The binder covers a compact patch of a bacterial glutaredoxin, made up of a loop and the first turns of the helix that follows it. Charged and hydrophobic side chains lie side by side on this surface, and the binder, a nanobody, meets them with its three CDR loops.

Target sequence: MKVLIYTKDNCIWCDRAKILLDSKKISYNEIDLSDDSERLKFYEKIGDNVKTVPQVFIDDKRIGGFQDLKVFLDE

Starting nanobody: EVQLVESGGGVVQPGRSLRLSCAASGFPFFLYYMHWVRQAPGKGLEWIGNIGLLGRTKYNPSLKSLVTISRDDSTNTLYLQMNSLRAEDTAIYYCARESDTTDGLDYWGKGTLVTVSS

Co-folded model of the target and the binder:
């Protein structure tokens, strides 16, 4: 399972997502979007009115944010 | 009930160091960003810094070299280490919890007074 998470600093839900993945012993790679201009480019690329981090991808498929990750992992 | 209780304040001589503690209860401390804020006599609130869930800190640039924030999730305790204290560091020091639903700090302690005096 390939997990990629897009985050920024000072983001409680980003940290909670990483804690959730760690608690399930799931390895992940993190892309840091703390730079505002890079984060805005990411939102434009993703589309679908996405304007928040974290954003989680599993096997190159976007799962969504923290709540979406929690639902995915509880299944 | 969310409670935050600061301790460790008192009178200290200039140039000395002091560590403040904040005991947290009533919420899952390890899931919240925590902040330190101070208020000098007759002045407004001054943000000192915060600490995240994974230990990353951010500081007020004017205080960055003088302070260190740490946390111990096993004891639900937030710490503020202050070094090379000056008279201008005399203030009431508050710990506060960052809201997870709104912008800002939703619960505050009553504060602990630090007086830096020769």
């Amino acid at each position: 399972m390939k997990v990629l998470i897009y985050t920024k600093d000072n983001c409680i839900w980003c940290d909670r997502a990483k804690i959730l993945l760690d608690s399930k012993k799931i390895s992940y790679n993190e892309i840091d979007l703390s730079d505002d201009s890079e984060r805005l480019k990411f939102y434009e690329k993703i589309g679908d009115n996405v304007k928040t981090v974290p954003q989680v991808f599993i096997d190159d498929k976007r799962i969504g944010g923290f709540q979406d990750l929690k639902v995915f992992l509880d299944e | 009930e969310v409670q935050l209780v600061e301790s460790g304040g008192g009178v200290v001589q200039p140039g000395r160091s002091l560590r403040l503690s904040c005991a947290a209860s009533g919420f899952p401390f390890f899931l919240y960003y925590m902040h330190w804020v101070r208020q000098a006599p007759g002045k407004g609130l001054e943000w000192i810094g915060n600490i995240g869930l994974l230990g990353r800190t951010k500081y007020n640039p004017s205080l960055k070299s003088l302070v260190t924030i740490s946390r111990d999730d096993s004891t639900n305790t937030l710490y503020l280490q202050m070094n090379s204290l000056r008279a201008e560091d005399t203030a009431i020091y508050y710990c506060a919890r960052e809201s997870d639903t709104t912008d800002g700090l939703d619960y505050w302690g009553k504060g602990t007074l630090v007086t830096v005096s020769s």

Every structure and binding outcome here comes from computational prediction, and none has been measured. Residues are numbered sequentially along each chain, not by an antibody scheme.

In the starting design, binder Y33 lies against target N10, C11, I12 and D15, while binder N50 hydrogen bonds to N10. Binder L53 and L54 cover the helix around target D15, R16, K18 and I19. Binder L31 and D100 both meet target R16, and D100 also reaches target W13. Each variant is compared with the reference, the best design so far, which at first is the starting nanobody.

## Variant 1: Y33I

What happens when Y33I puts isoleucine in place of a CDR1 tyrosine?

Prediction: The change is predicted to diminish binding sharply. Besides packing against target N10, C11, I12 and D15, the tyrosine hydrogen bonds to D15 and to the C11 backbone. Isoleucine is shorter and has neither ring nor hydroxyl, which may explain why no reliable binding pose emerges.

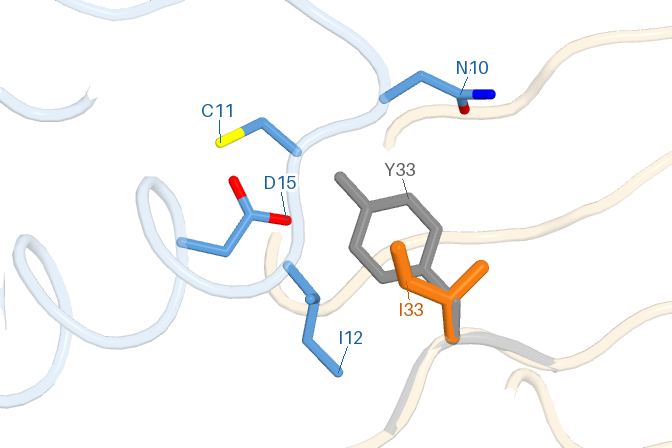
Y33I is laid onto the reference pose beside target N10, C11, I12 and D15, with the old side chain gray, the new one orange and target residues blue. In every panel, a dashed line is a polar contact in that particular model; some don't hold up in repeat predictions, and the text doesn't count them.

## Variant 2: Y33T

How does threonine fare at the same position, in Y33T?

Prediction: This variant is expected to be a much weaker binder, and its placement on the target is uncertain. Threonine has a hydroxyl but holds it close to the main chain, probably too far from target C11 and D15 to replace the tyrosine's hydrogen bonds.

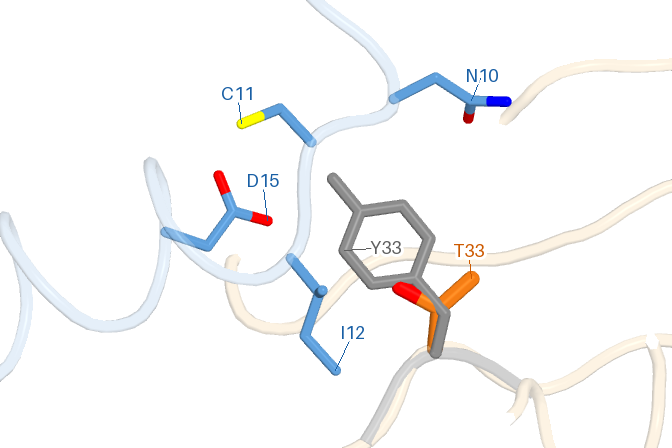
Y33T is overlaid on the reference pose with target N10, C11, I12 and D15.

## Variant 3: L53Q

What does L53Q, from leucine to glutamine in CDR2, do?

Prediction: It gives a far poorer predicted binder. Binder L53 rests against target D15, R16 and I19, and its backbone hydrogen bonds to D15. With glutamine, no dependable complex is found. A polar amide is likely a poor match for I19 and the hydrocarbon stem of R16.

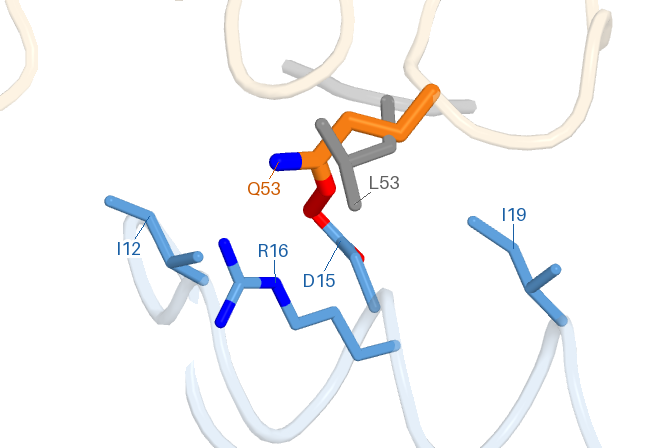
L53Q is shown with target I12, D15, R16 and I19.

## Variant 4: L54V

How does the neighboring CDR2 position respond to L54V?

Prediction: Valine is predicted to diminish binding greatly. The leucine lies along target D15, K18 and I19, whereas the variant has no convincing pose. Valine is still hydrophobic, but it is shorter and branches nearer the backbone, so it may fall short of the helix.

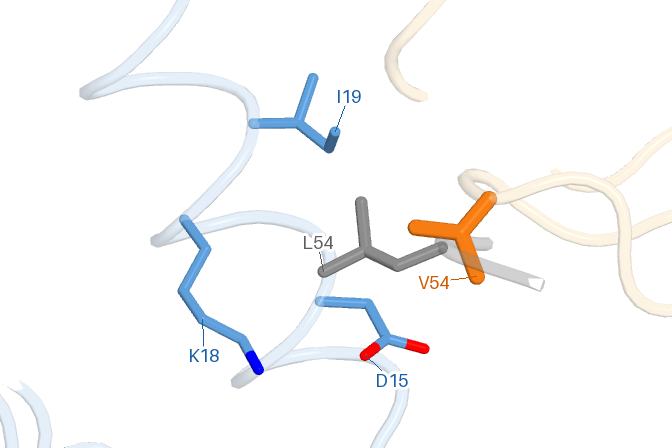
L54V appears beside target D15, K18 and I19.

## Variant 5: L53F

What follows when L53F brings an aromatic ring into CDR2?

Prediction: A much weaker binder is expected. The leucine's fit against target D15, R16 and I19 gives way to an uncertain pose. Taken with L53Q, this suggests that the site selects for shape as well as hydrophobicity, and that a rigid ring is too bulky.

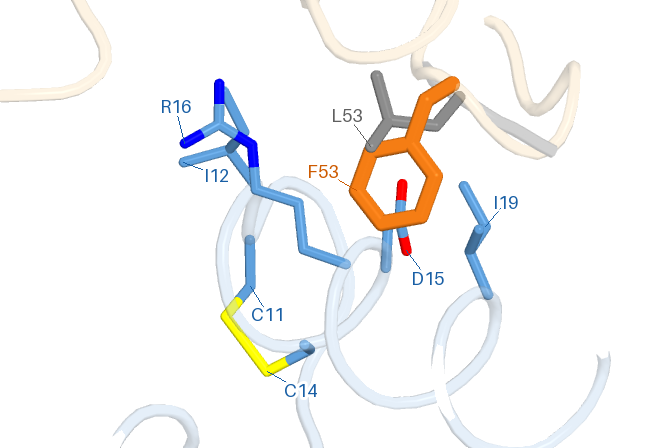
L53F is superimposed on the reference pose among target C11, I12, C14, D15, R16 and I19.

## Variant 6: Y33Q

What is the effect of a flexible amide in CDR1, as in Y33Q?

Prediction: The variant is a far poorer predicted binder and cannot be placed reliably. Glutamine could in principle hydrogen bond to target D15, but it lacks the flat face that tyrosine presents to N10, C11 and I12. Hydrogen bonding ability alone seems insufficient.

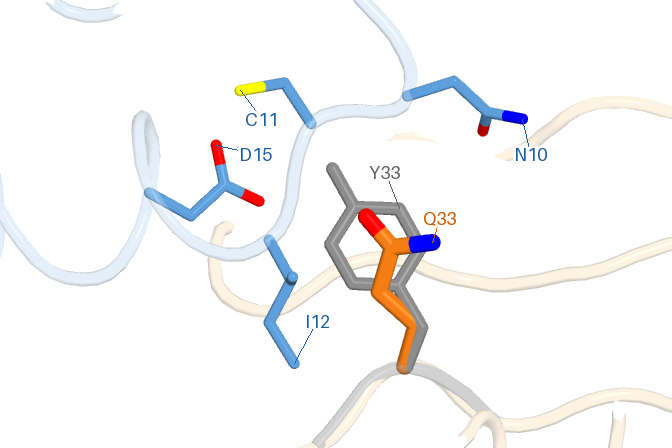
Y33Q is laid onto the reference pose next to target N10, C11, I12 and D15.

## Variant 7: Y32K

How does the design fare when Y32K turns the adjacent CDR1 tyrosine into lysine?

Prediction: This change is predicted to diminish binding severely, leaving no trustworthy pose. Binder Y32 only grazes target I12 and R16, so its contacts do not explain so large an effect. The ring may support the loop's shape, or a positive charge may be unwelcome near R16.

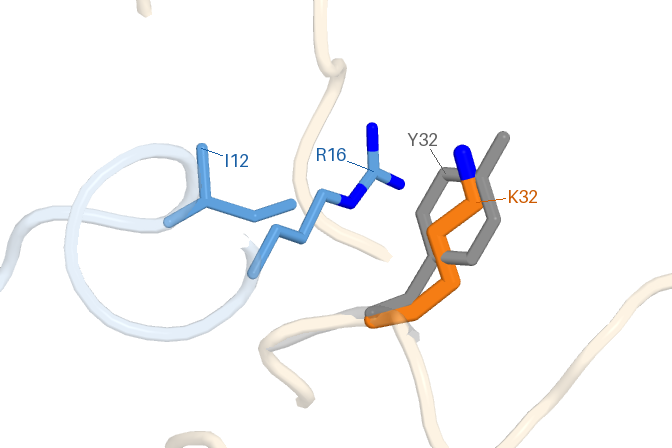
Y32K is overlaid on the reference pose near target I12 and R16.

## Variant 8: L31D

What happens when L31D exchanges a CDR1 leucine for aspartate?

Prediction: The change is predicted to boost binding. Like the leucine, binder D31 packs against target R16 and hydrogen bonds to it through the binder's backbone. Its carboxylate adds a salt bridge to that arginine, the likely source of the gain. The L31D variant becomes the reference.

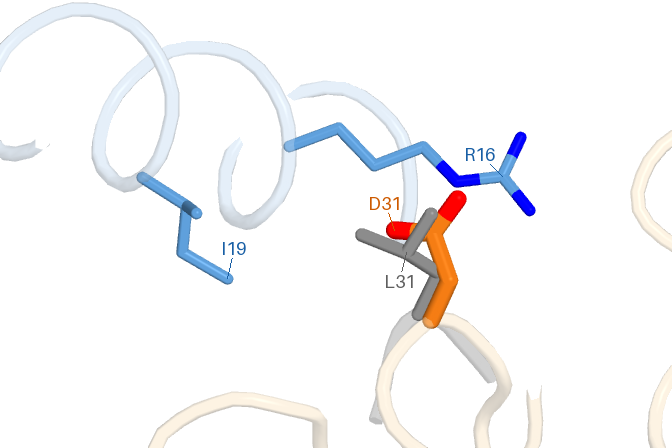
L31D is shown with target R16 and I19.

## Variant 9: D100W

With L31D in place, what does D100W in CDR3 do?

Prediction: The variant is expected to be a far weaker binder. Binder D100 lies against target R16 and forms a salt bridge with it, while its backbone hydrogen bonds to target W13. Tryptophan removes the charge and adds bulk, either of which could account for the lack of a reliable pose.

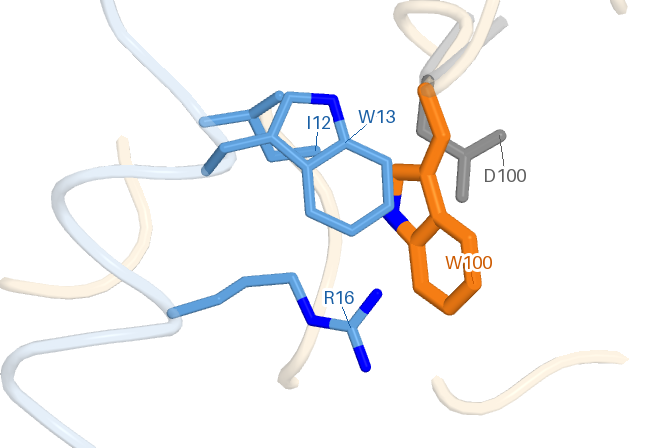
D100W appears with target I12, W13 and R16.

## Variant 10: L54D

How does a change from leucine to aspartate play out in CDR2, with L54D?

Prediction: It yields a much poorer predicted binder with no settled placement. Although target K18 offers a positive charge, the leucine also touches acidic D15 and hydrophobic I19. Aspartate probably gives up that packing and may be repelled by D15.

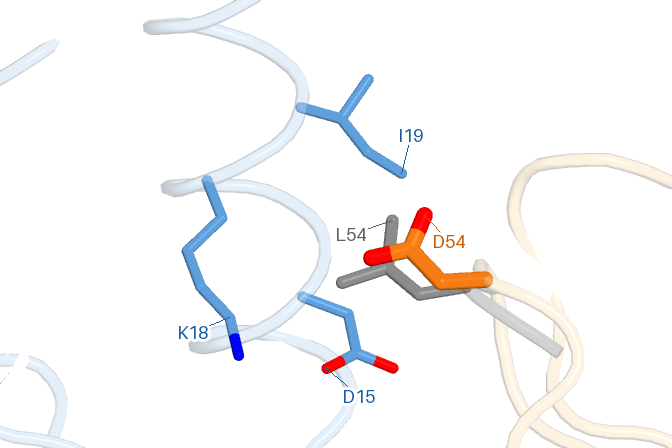
L54D is superimposed on the reference pose beside target D15, K18 and I19.

## Variant 11: D100R

What comes of reversing a CDR3 charge through D100R?

Prediction: Arginine is predicted to diminish binding steeply, and no credible complex results. It cannot replace the aspartate's salt bridge to target R16, and it would plausibly repel that residue instead.

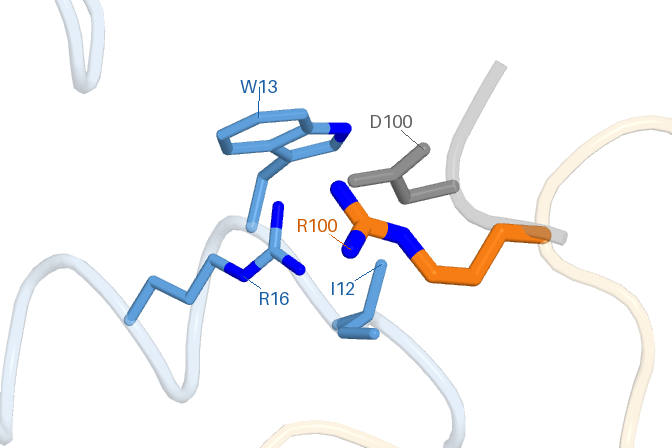
D100R is drawn with target I12, W13 and R16.

## Variant 12: G52K

What happens when G52K gives a CDR2 glycine a long, basic side chain?

Prediction: A weaker binder is expected, so the reference stands. The glycine only brushes target D15, whereas the lysine hydrogen bonds to target N10. Binder Y33 gains a hydrogen bond to the target I12 backbone, and binder R56 gains a salt bridge with D15. However, binder N50 loses its bond to N10, and binder L54 stops packing against D15. Making room for lysine may cost more than the new contacts return.

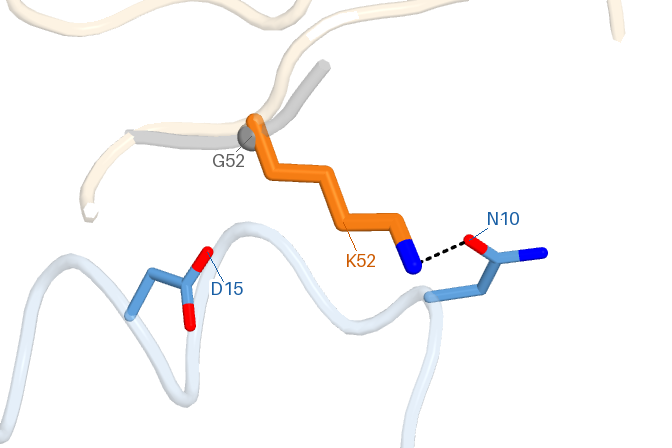
G52K is shown near target N10 and D15.

## Variant 13: Y33N

How does asparagine do in CDR1, in Y33N?

Prediction: It makes a far poorer predicted binder, with an unresolved pose. Asparagine is probably too small to cover target N10, C11 and I12 while bonding to D15. Like isoleucine, threonine and glutamine, it offers only part of what tyrosine provides.

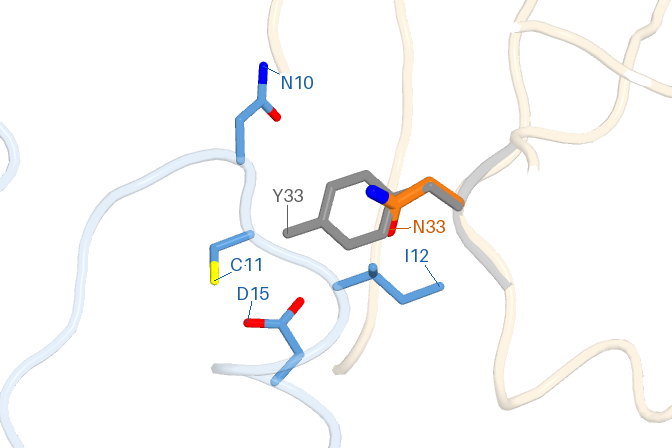
Y33N is laid onto the reference pose with target N10, C11, I12 and D15.

## Variant 14: L54P

What is the effect of introducing proline into CDR2 with L54P?

Prediction: Proline is predicted to diminish binding greatly. The leucine's packing against target D15, K18 and I19 disappears, proline makes no lasting contact, and the nanobody shifts. Binder F30 takes over the packing and backbone hydrogen bond to target R16 from binder D31, which now lies against target W13. Binder Y33 loses its bond to the target C11 backbone. Lost packing and proline's constraint on the loop may both contribute.

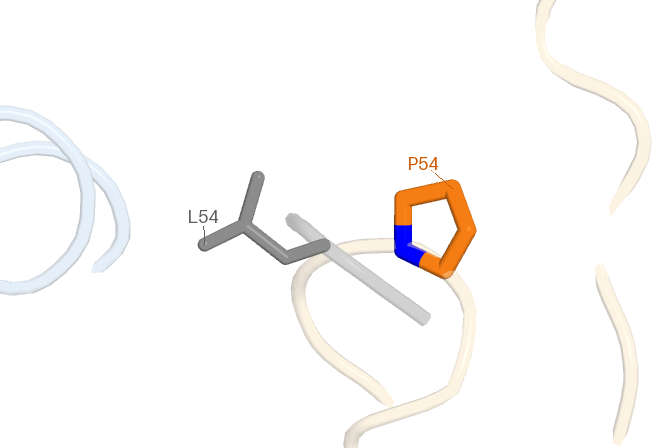
L54P is shown with the old binder laid onto the new pose and no target residue close enough to draw.

## Variant 15: D100S

What does a small, neutral side chain do in CDR3, in D100S?

Prediction: This variant is expected to be a much weaker binder, and its pose is uncertain. Serine adds no bulk, yet it cannot form the salt bridge with target R16. Since tryptophan and arginine fare similarly, the missing negative charge is the simplest shared explanation.

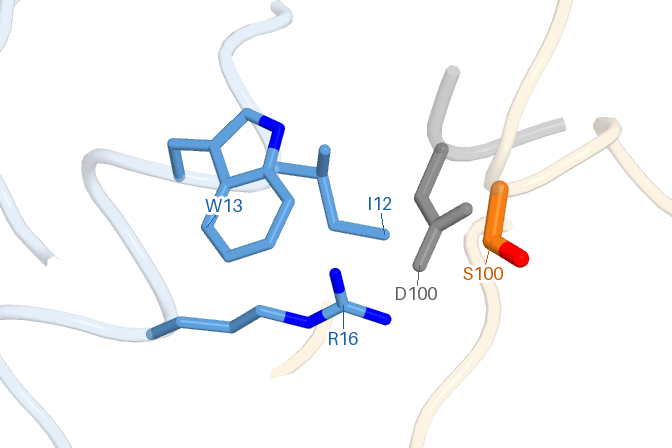
D100S appears beside target I12, W13 and R16.

## Variant 16: E98Q

What follows when E98Q turns a CDR3 acid into its amide?

Prediction: The result is a better predicted binder. The glutamate has no consistent contact with the target, but glutamine hydrogen bonds to the backbone of target N10 and packs against I12. An amide can donate a hydrogen bond and is easier to bury than a charge, which may explain the gain. Elsewhere, binder K58 gains packing and a salt bridge with target D9, while binder Y33 loses its bond to the C11 backbone and binder L54 its contact with D15. E98Q joins L31D in the reference.

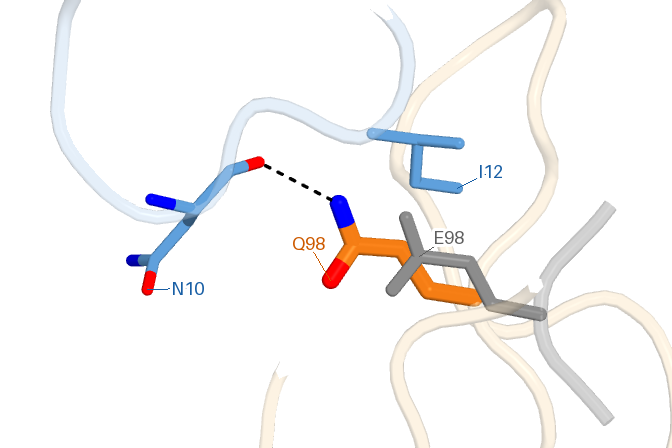
E98Q is drawn with target N10 and I12.

## Variant 17: Q98I

How does the same position respond to a hydrophobic residue, in Q98I?

Prediction: The change is predicted to diminish binding sharply, with no dependable pose. Isoleucine might suit target I12, but its side chain cannot hydrogen bond to the N10 backbone, and its branched shape may fit poorly. Glutamine stays.

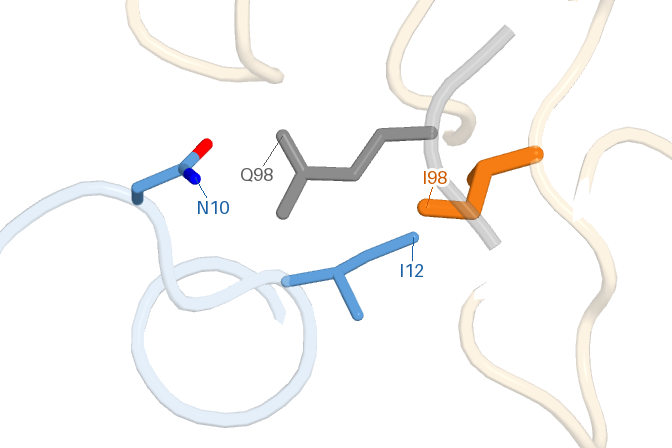
Q98I is shown beside target N10 and I12.

## What the target favors

The best design overall is L31D/E98Q, a far better predicted binder than the start, with a confidently modelled interface.

Final sequence: EVQLVESGGGVVQPGRSLRLSCAASGFPFFDYYMHWVRQAPGKGLEWIGNIGLLGRTKYNPSLKSLVTISRDDSTNTLYLQMNSLRAEDTAIYYCARQSDTTDGLDYWGKGTLVTVSS

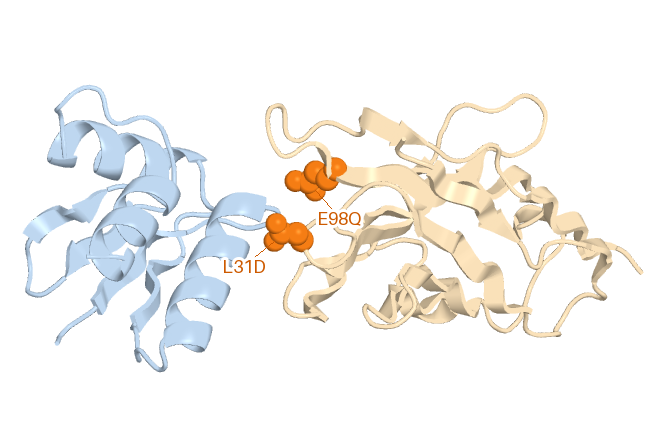
The whole final complex has the target in pale blue, the binder in pale orange and the L31D/E98Q side chains as orange spheres.

The predictions favor aspartates at binder positions 31 and 100, both paired with target R16. They favor tyrosine at 33, covering target N10, C11 and I12 while bonding to D15, and leucines at 53 and 54 against the helix around target I19. At 98 they favor a neutral amide that bonds to the target N10 backbone and rests against I12. Binder N50 also bonds to N10, and binder R56 and K58 form salt bridges with target D9, though no variant tests these positions.

The changes to avoid, by the same predictions, are smaller nonaromatic residues at 33, lysine at 32 or 52, isoleucine at 98 and loss of the acid at 100. Glutamine at 53 and aspartate or proline at 54 are disfavored, and so are even the hydrophobic changes L53F and L54V, which suggests that this helix calls for leucine's shape as well as its chemistry.